# Designing a minibinder against a bacterial four helix bundle protein

The target is a four helix bundle protein from bacteria.

Target sequence: MQYFDHEKLDVYRVAIAWVILSEKIVLQLPRGRAYLVDQLQRACTSIPFNIAEGAGEFAQHEKNRFYRMAKRSTTECASILDVCYQLQMLDESMFQEGRQLLLRIVAMLTKLARKDRDTA

Starting binder sequence: SLSPKEERVEALKEIFSILYKELKKQGNVELAEDFKDDFENILDNDDEEGALDAIRQIAFVVRANQ

Folding the sequences together gives this model.
């Protein structure tokens, strides 16, 4: 059975795992923090969406554009996670789990974006 | 003799170089080279905002290992 191109990527699976974890994080946030919830939800779902769009492109420079957009969203998620942790809204275990997923995503996307075949 | 734009680009390169050296010192040599290649490509396309994003990204990784 054939799958979409992005479903074959390890980084896509990790990005989905991050989205799933982010839903658990949202449930921990205290009431009155709608601004953090909104920012986190937009940034976290942008990651797999941009990965999927980049995976579907033929041109490497278009792939790189989408993968760089996904990286931007990943570091935004990391910043939001830092804010939640520093404001004591998030326990150490869930903070570290989230940071590890985001670190993996950045590393994988940086490797994918580096393969620019236009210069070959 | 440098223009204001050239001064900003040199500052970005200096900041990136510090983070790149730190990431290599932490033992992540292959990843550091991946970040360097990406940063150089972004600068070759004259994308200052992308260069700042790349700096934030490598800084995130460096900070995680401190």
């Amino acid at each position: 059975m054939q799958y979409f191109d992005h479903e074959k990527l390890d980084v896509y699976r990790v990005a989905i795992a991050w989205v799933i974890l982010s839903e658990k994080i949202v449930l921990q946030l205290p009431r009155g923090r709608a601004y953090l919830v909104d920012q986190l939800q937009r940034a976290c779902t942008s990651i797999p969406f941009n990965i999927a769009e980049g995976a579907g492109e033929f041109a490497q420079h278009e792939k790189n554009r989408f993968y760089r957009m996904a990286k931007r969203s990943t570091t935004e998620c990391a910043s939001i996670l830092d804010v939640c942790y520093q404001l004591q809204m998030l326990d150490e275990s869930m903070f570290q789990e989230g940071r590890q997923l985001l670190l993996r995503i950045v590393a994988m996307l940086t490797k994918l974006a580096r393969k620019d075949r236009d210069t070959a | 003799s440098l223009s204001p734009k050239e001064e900003r680009v040199e500052a970005l390169k200096e900041i990136f170089s510090i983070l790149y050296k730190e990431l290599k010192k932490q033992g992540n040599v292959e990843l550091a080279e991946d970040f360097k290649d990406d940063f150089e490509n972004i600068l070759d396309n004259d994308d200052e905002e992308g260069a700042l994003d790349a700096i934030r990204q490598i800084a995130f990784v460096v900070r995680a290992n401190q």

All structures and binding effects described here are computed rather than measured.

## Step 1

Q: What do the substitutions D38W and F60L do to the starting binder?

A: Computed binding goes down sharply. In the parent sequence, D38 on helix 2 forms salt bridges with target R68 and K71, while F60 on helix 3 nestles among target A78, R99, L102, L103 and V106. The variant cannot be placed reliably, perhaps through loss of the charge, the ring or both.

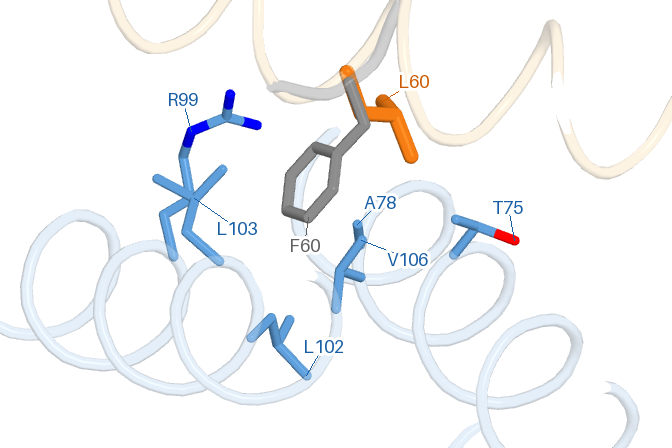
F60L overlaid on the parent's pose, with the old side chain gray, the new one orange and target residues, including A78, L103 and V106, blue. These views use one predicted model apiece and draw its polar contacts as dashes; the text goes by what most predictions agree on, which may be fewer bonds.

## Step 2

Q: How does the starting binder respond to E33W and Q57E?

A: The pair is predicted to boost binding and joins the parent sequence. On helix 3, Q57 hydrogen-bonds to target K71 and lies against K71 and T75. E57 forms a salt bridge with that lysine and lies against it and target V106. Binder F60 loses target R99, and binder V61 loses target L103. Position 33 on helix 2 makes no lasting contact either way, so the charge pair is the likelier cause, though it is not tested alone.

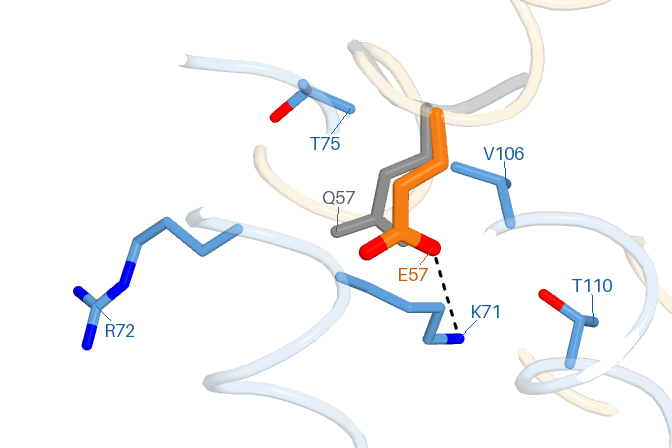
Q57E beside target K71, T75 and V106.

## Step 3

Q: What follows from D47A, R56N, E57A and N65Q?

A: The calculation strongly disfavors them, and the parent sequence stands. Binder D47, in a loop, pairs with target R68, as E57 does with target K71. On helix 3, R56 and N65 only graze target T75 and L103, respectively. No dependable complex emerges, plausibly because alanines cannot maintain the two salt bridges.

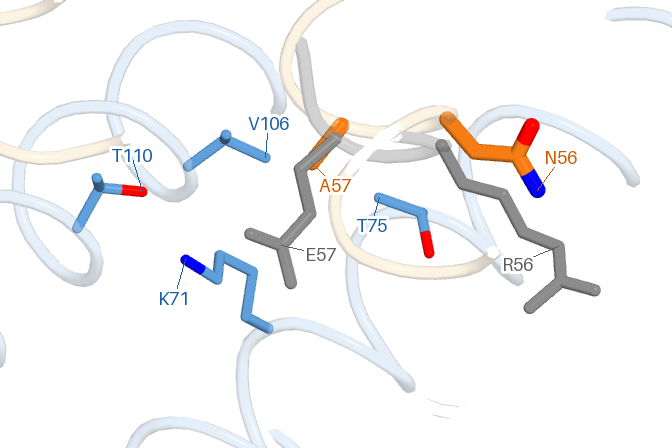
E57A and R56N near target K71 and T75.

## Step 4

Q: How do F35Y, E49K, E57D and A64K fare?

A: This variant is far less likely to bind, by the model, and is dropped. Binder F35 on helix 2 rests on target V106 and T110. On helix 3, A64 meets target L103 and E49 brushes target R72. The new arrangement is uncertain, but polar groups at nonpolar contacts, a lysine near arginine and a shorter reach toward target K71 could each hurt.

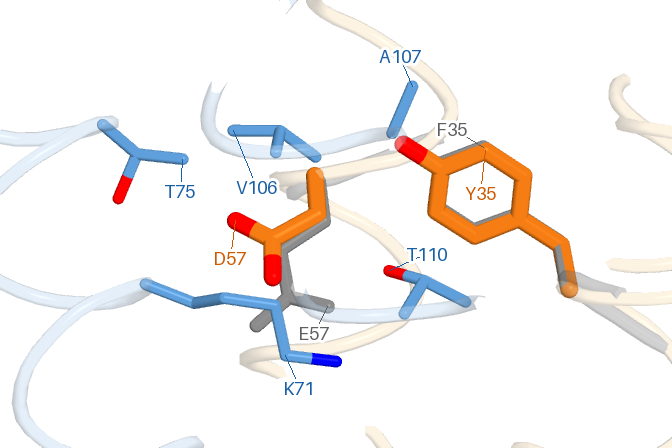
E57D and F35Y overlaid on the parent's pose, with target K71, V106 and T110.

## Step 5

Q: What is the effect of D34L with F60L?

A: They are predicted to diminish binding greatly and are discarded. D34 on helix 2 touches target K111 and forms a salt bridge with target R114. Leucine offers no such charge, and at position 60 it may fill less of the hydrophobic patch. The model finds no convincing fit.

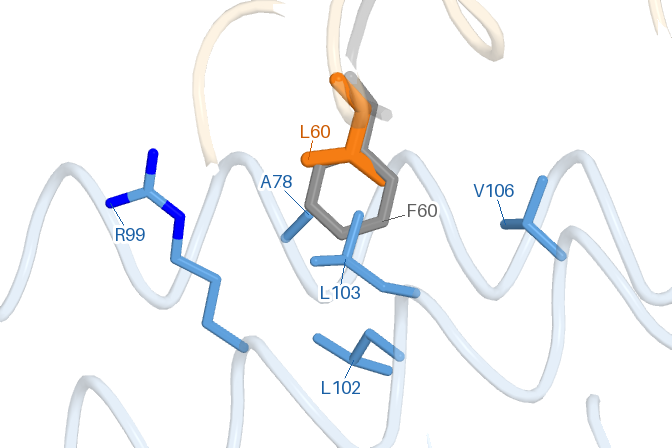
F60L among target A78, L102, L103 and V106.

## Step 6

Q: What happens with L31V, D47Y, R56Y and F60I?

A: Computed binding falls steeply, leaving the parent sequence unchanged. L31 on helix 2 sits against target A107, which the shorter valine may not reach. The set also removes the acid facing target R68, puts a ring near target T75 and takes away the ring of binder F60. Without a trustworthy structure, none can be singled out.

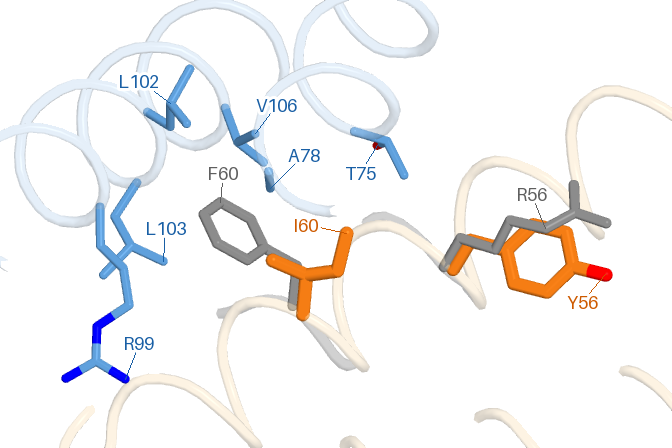
F60I and R56Y with target T75, A78 and L103.

## Step 7

Q: How does the calculation judge D37E, N41E, E57A and F60L?

A: They are heavily disfavored and not kept. On helix 2, D37 touches target R114 and pairs with target R117, which binder N41 also meets. Glutamates seem compatible with these arginines, so suspicion falls more on positions 57 and 60, although the variant's placement is unresolved.

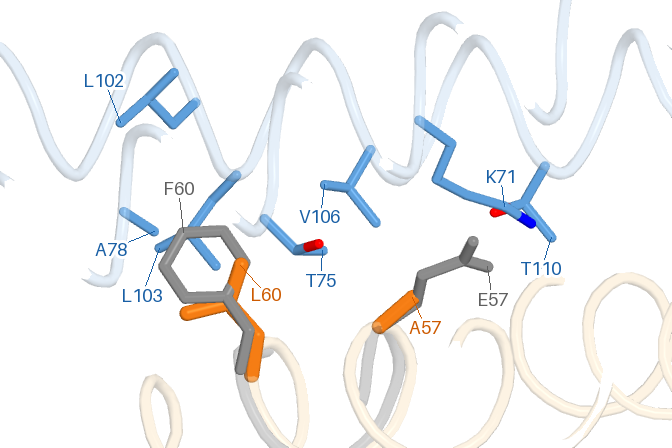
F60L and E57A with target K71, L103 and V106.

## Step 8

Q: What do F35D and E57K bring?

A: By the model, the binder is much less likely to bind, so both are set aside. F35D puts a charge where a ring meets target V106 and T110, and E57K turns the partner of target K71 positive. Burying an acid and repelling the lysine could both explain why no clear binding mode appears.

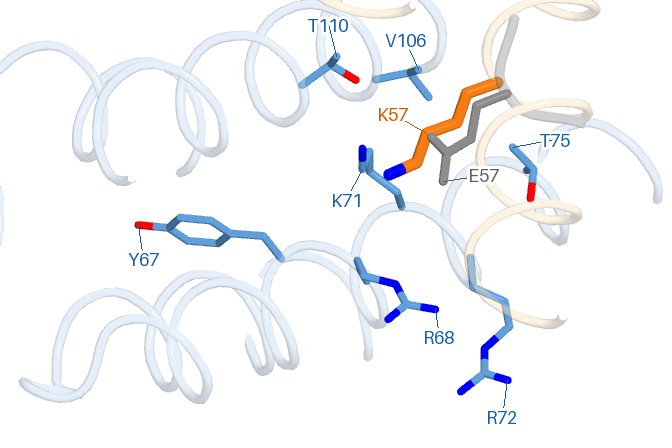
E57K overlaid on the parent's pose, near target R68, K71 and R72.

## Step 9

Q: What comes of L31D with E57A?

A: Predicted binding drops sharply, and neither is retained. Aspartate is probably a poor match for the methyl group of target A107, and alanine cannot pair with target K71. The modelled complex is too uncertain to show new contacts.

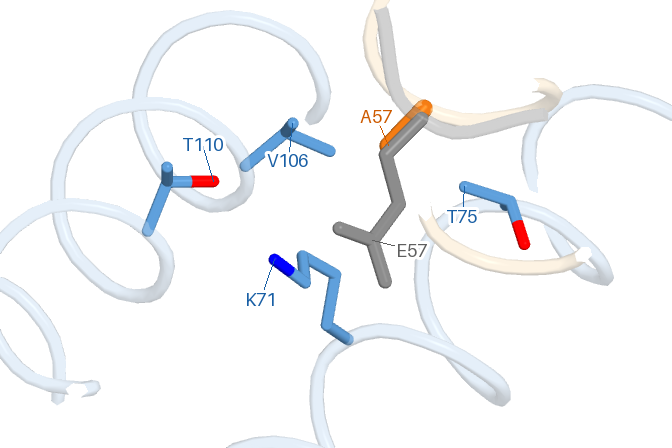
E57A beside target K71 and V106.

## Step 10

Q: How do D47A and N65F affect the design?

A: The calculation strongly disfavors the pair, and the parent sequence stays. The binder's loop gives up the acid that pairs with target R68, while a bulky ring replaces a residue just skimming target L103. Lost attraction or crowding may be responsible, but there is no reliable pose to tell which.

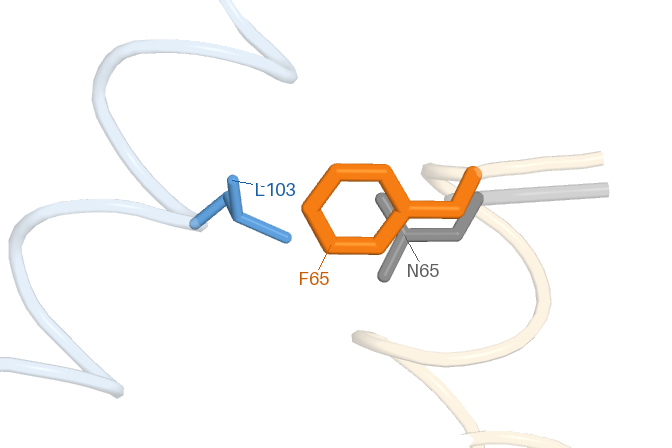
N65F beside target L103.

## Step 11

Q: What happens with F35L and L52Q?

A: Computed binding goes up, and both enter the parent sequence. L35 keeps the contact with target T110 but loses target V106, while position 52 on helix 3 has no stable contact before or after. Binder E30 gains a salt bridge with target K111, and binder F60 and A64 reach target R99. Binder D34 and E57 stop packing against target K111 and V106, respectively. The smaller hydrophobic residue may let the helices settle differently, though L52Q could contribute.

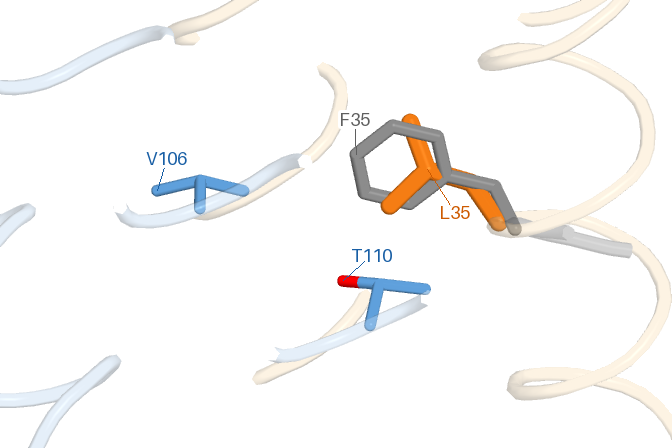
F35L with target V106 and T110.

## Step 12

Q: What do Q26N and N65T do?

A: The variant is more likely to bind, by the model, and becomes the parent sequence. Where N65 only skims target L103, T65 packs against it, and binder V61 regains its contact there. Position 26 on helix 1 stays out of steady contact. Threonine's methyl group plausibly suits the target leucine, but its effect is not isolated.

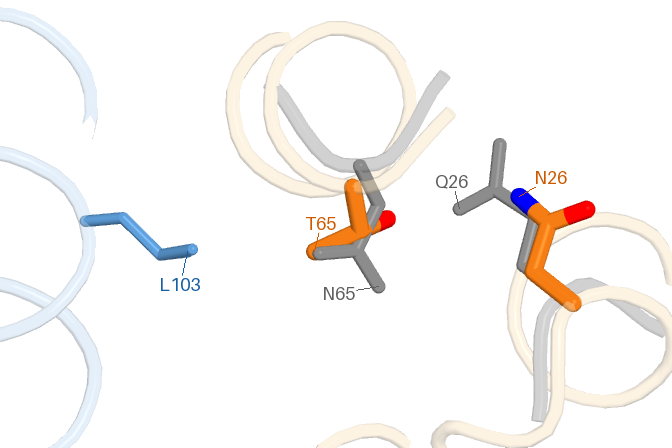
N65T and Q26N, with target L103.

## Step 13

Q: How do L31A and D34P fare?

A: They are predicted to diminish binding substantially and are rejected. A31 no longer holds target A107. D34 has salt bridges to target K111 and R114, whereas P34 merely grazes target T110 and R114. Proline may also distort helix 2.

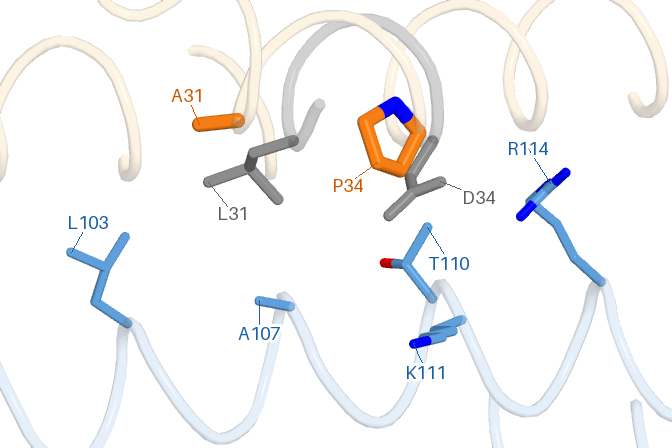
D34P and L31A near target A107, K111 and R114.

## Step 14

Q: What follows from D34Q and D38S?

A: Computed binding goes far down, so the parent sequence is unchanged. D34 pairs with target K111 and R114, while D38 pairs with target R68 and K71 and touches target T110. The variant has no well-defined pose, suggesting that neutral polar groups cannot replace both acids on this positive surface.

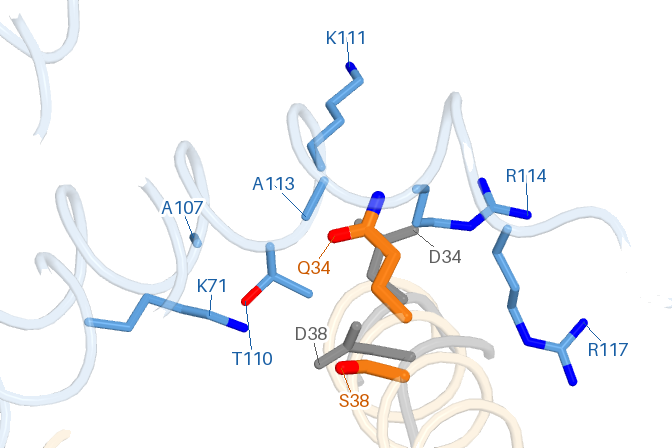
D34Q and D38S with target K71, K111 and R114.

## Step 15

Q: What is the effect of F60V with R63E?

A: The pair is strongly disfavored by the calculation and dropped. V60 gives up the ring's broad packing and only brushes target T75, A78 and S79. On helix 3, R63E removes a positive charge near target R99 but sacrifices the salt bridge to target D82, and the glutamate hardly reaches that arginine. Binder E57 regains target V106, apparently too little to compensate.

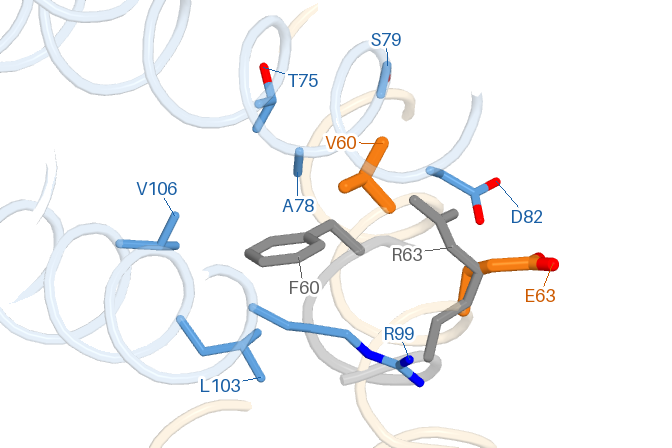
F60V and R63E near target A78, D82 and R99.

## Step 16

Q: What comes of I42E and F60V?

A: The model finds binding much less likely, and neither is kept. I42 on helix 2 lies against target R68. Glutamate could in principle pair with that arginine, but no credible complex shows it. Shrinking binder F60 may well dominate the result.

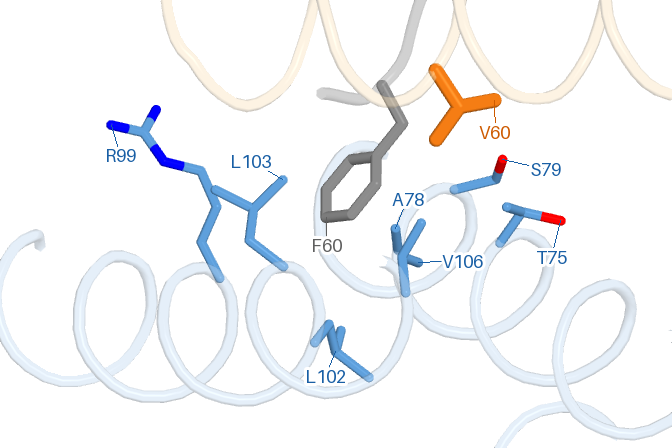
F60V among target A78, L102, L103 and V106.

## Step 17

Q: How does the design respond to V9A, I15E, N28A and D34E?

A: The set is predicted to boost binding and is carried forward. Positions 9 and 15 on helix 1 and 28 in a loop make no persistent target contact in either form. E34 keeps the salt bridge to target K111 but stops packing against it, and now packs against target R114 instead of pairing with it. These contacts do not clearly explain the gain.

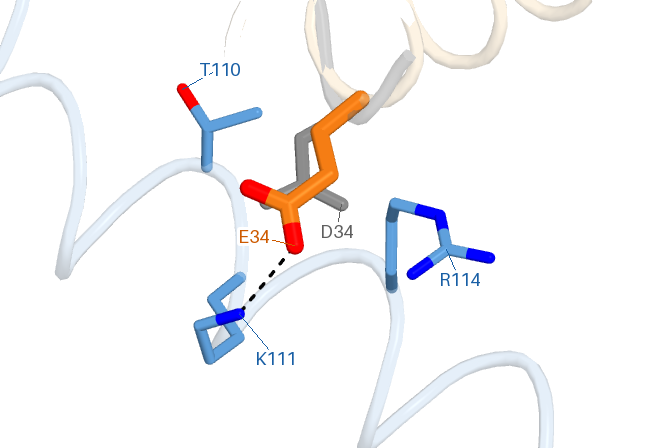
D34E with target T110, K111 and R114.

## Step 18

Q: What do L35A and F60L bring?

A: Computed binding declines steeply, and the parent sequence is retained. Both substitutions shrink hydrophobic side chains, one facing target T110 and the other the patch around target L103 and V106. Poorer packing is a reasonable inference, though the variant cannot be positioned with confidence.

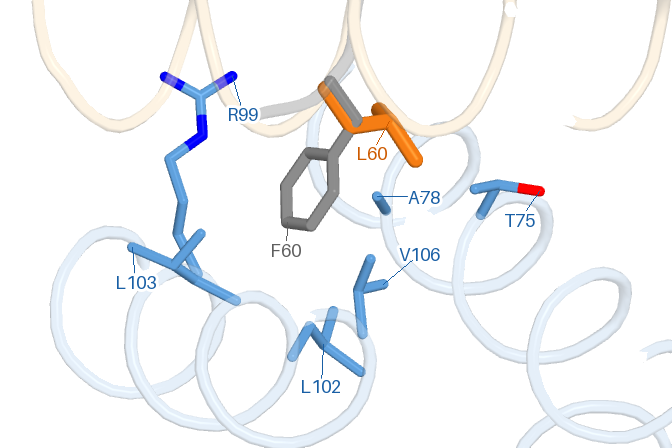
F60L overlaid on the parent's pose, with target A78, L103 and V106.

## What the predictions favor

The best design comes from step 17 and is predicted to bind far better than the start. It carries V9A, I15E, Q26N, N28A, E33W, D34E, F35L, L52Q, Q57E and N65T.

Final binder sequence: SLSPKEERAEALKEEFSILYKELKKNGAVELAWELKDDFENILDNDDEEGAQDAIREIAFVVRATQ

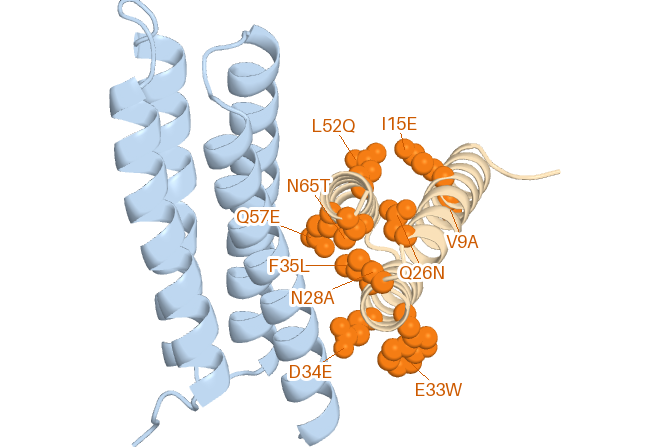
The final complex, with the target pale blue, the binder pale orange and side chains that differ from the start as orange spheres.

The predictions favor a hydrophobic center built from binder helices 2 and 3. F60 lies among target A78, R99, L102, L103 and V106, while binder V61, A64 and T65 gather around target L103. Binder L31 and L35 cover target A107 and T110, and position 35 needs no aromatic ring.

Around this center, they favor acids facing the target's lysines and arginines. Binder E30 and E34 pair with target K111, D37 with target R114 and R117, D38 and E57 with target K71, and E49 and D53 with target R72. Binder R63 complements target D82, while binder W33 and I42 rest against target R114 and R68.

The predictions argue against replacing binder F60 with a smaller aliphatic residue, shortening L31, removing the acids at 34, 38 or 47, or changing E57 to alanine, aspartate or lysine. Each of these is tested only alongside other substitutions, so the recurring patterns at positions 60 and 57 are the firmest guides.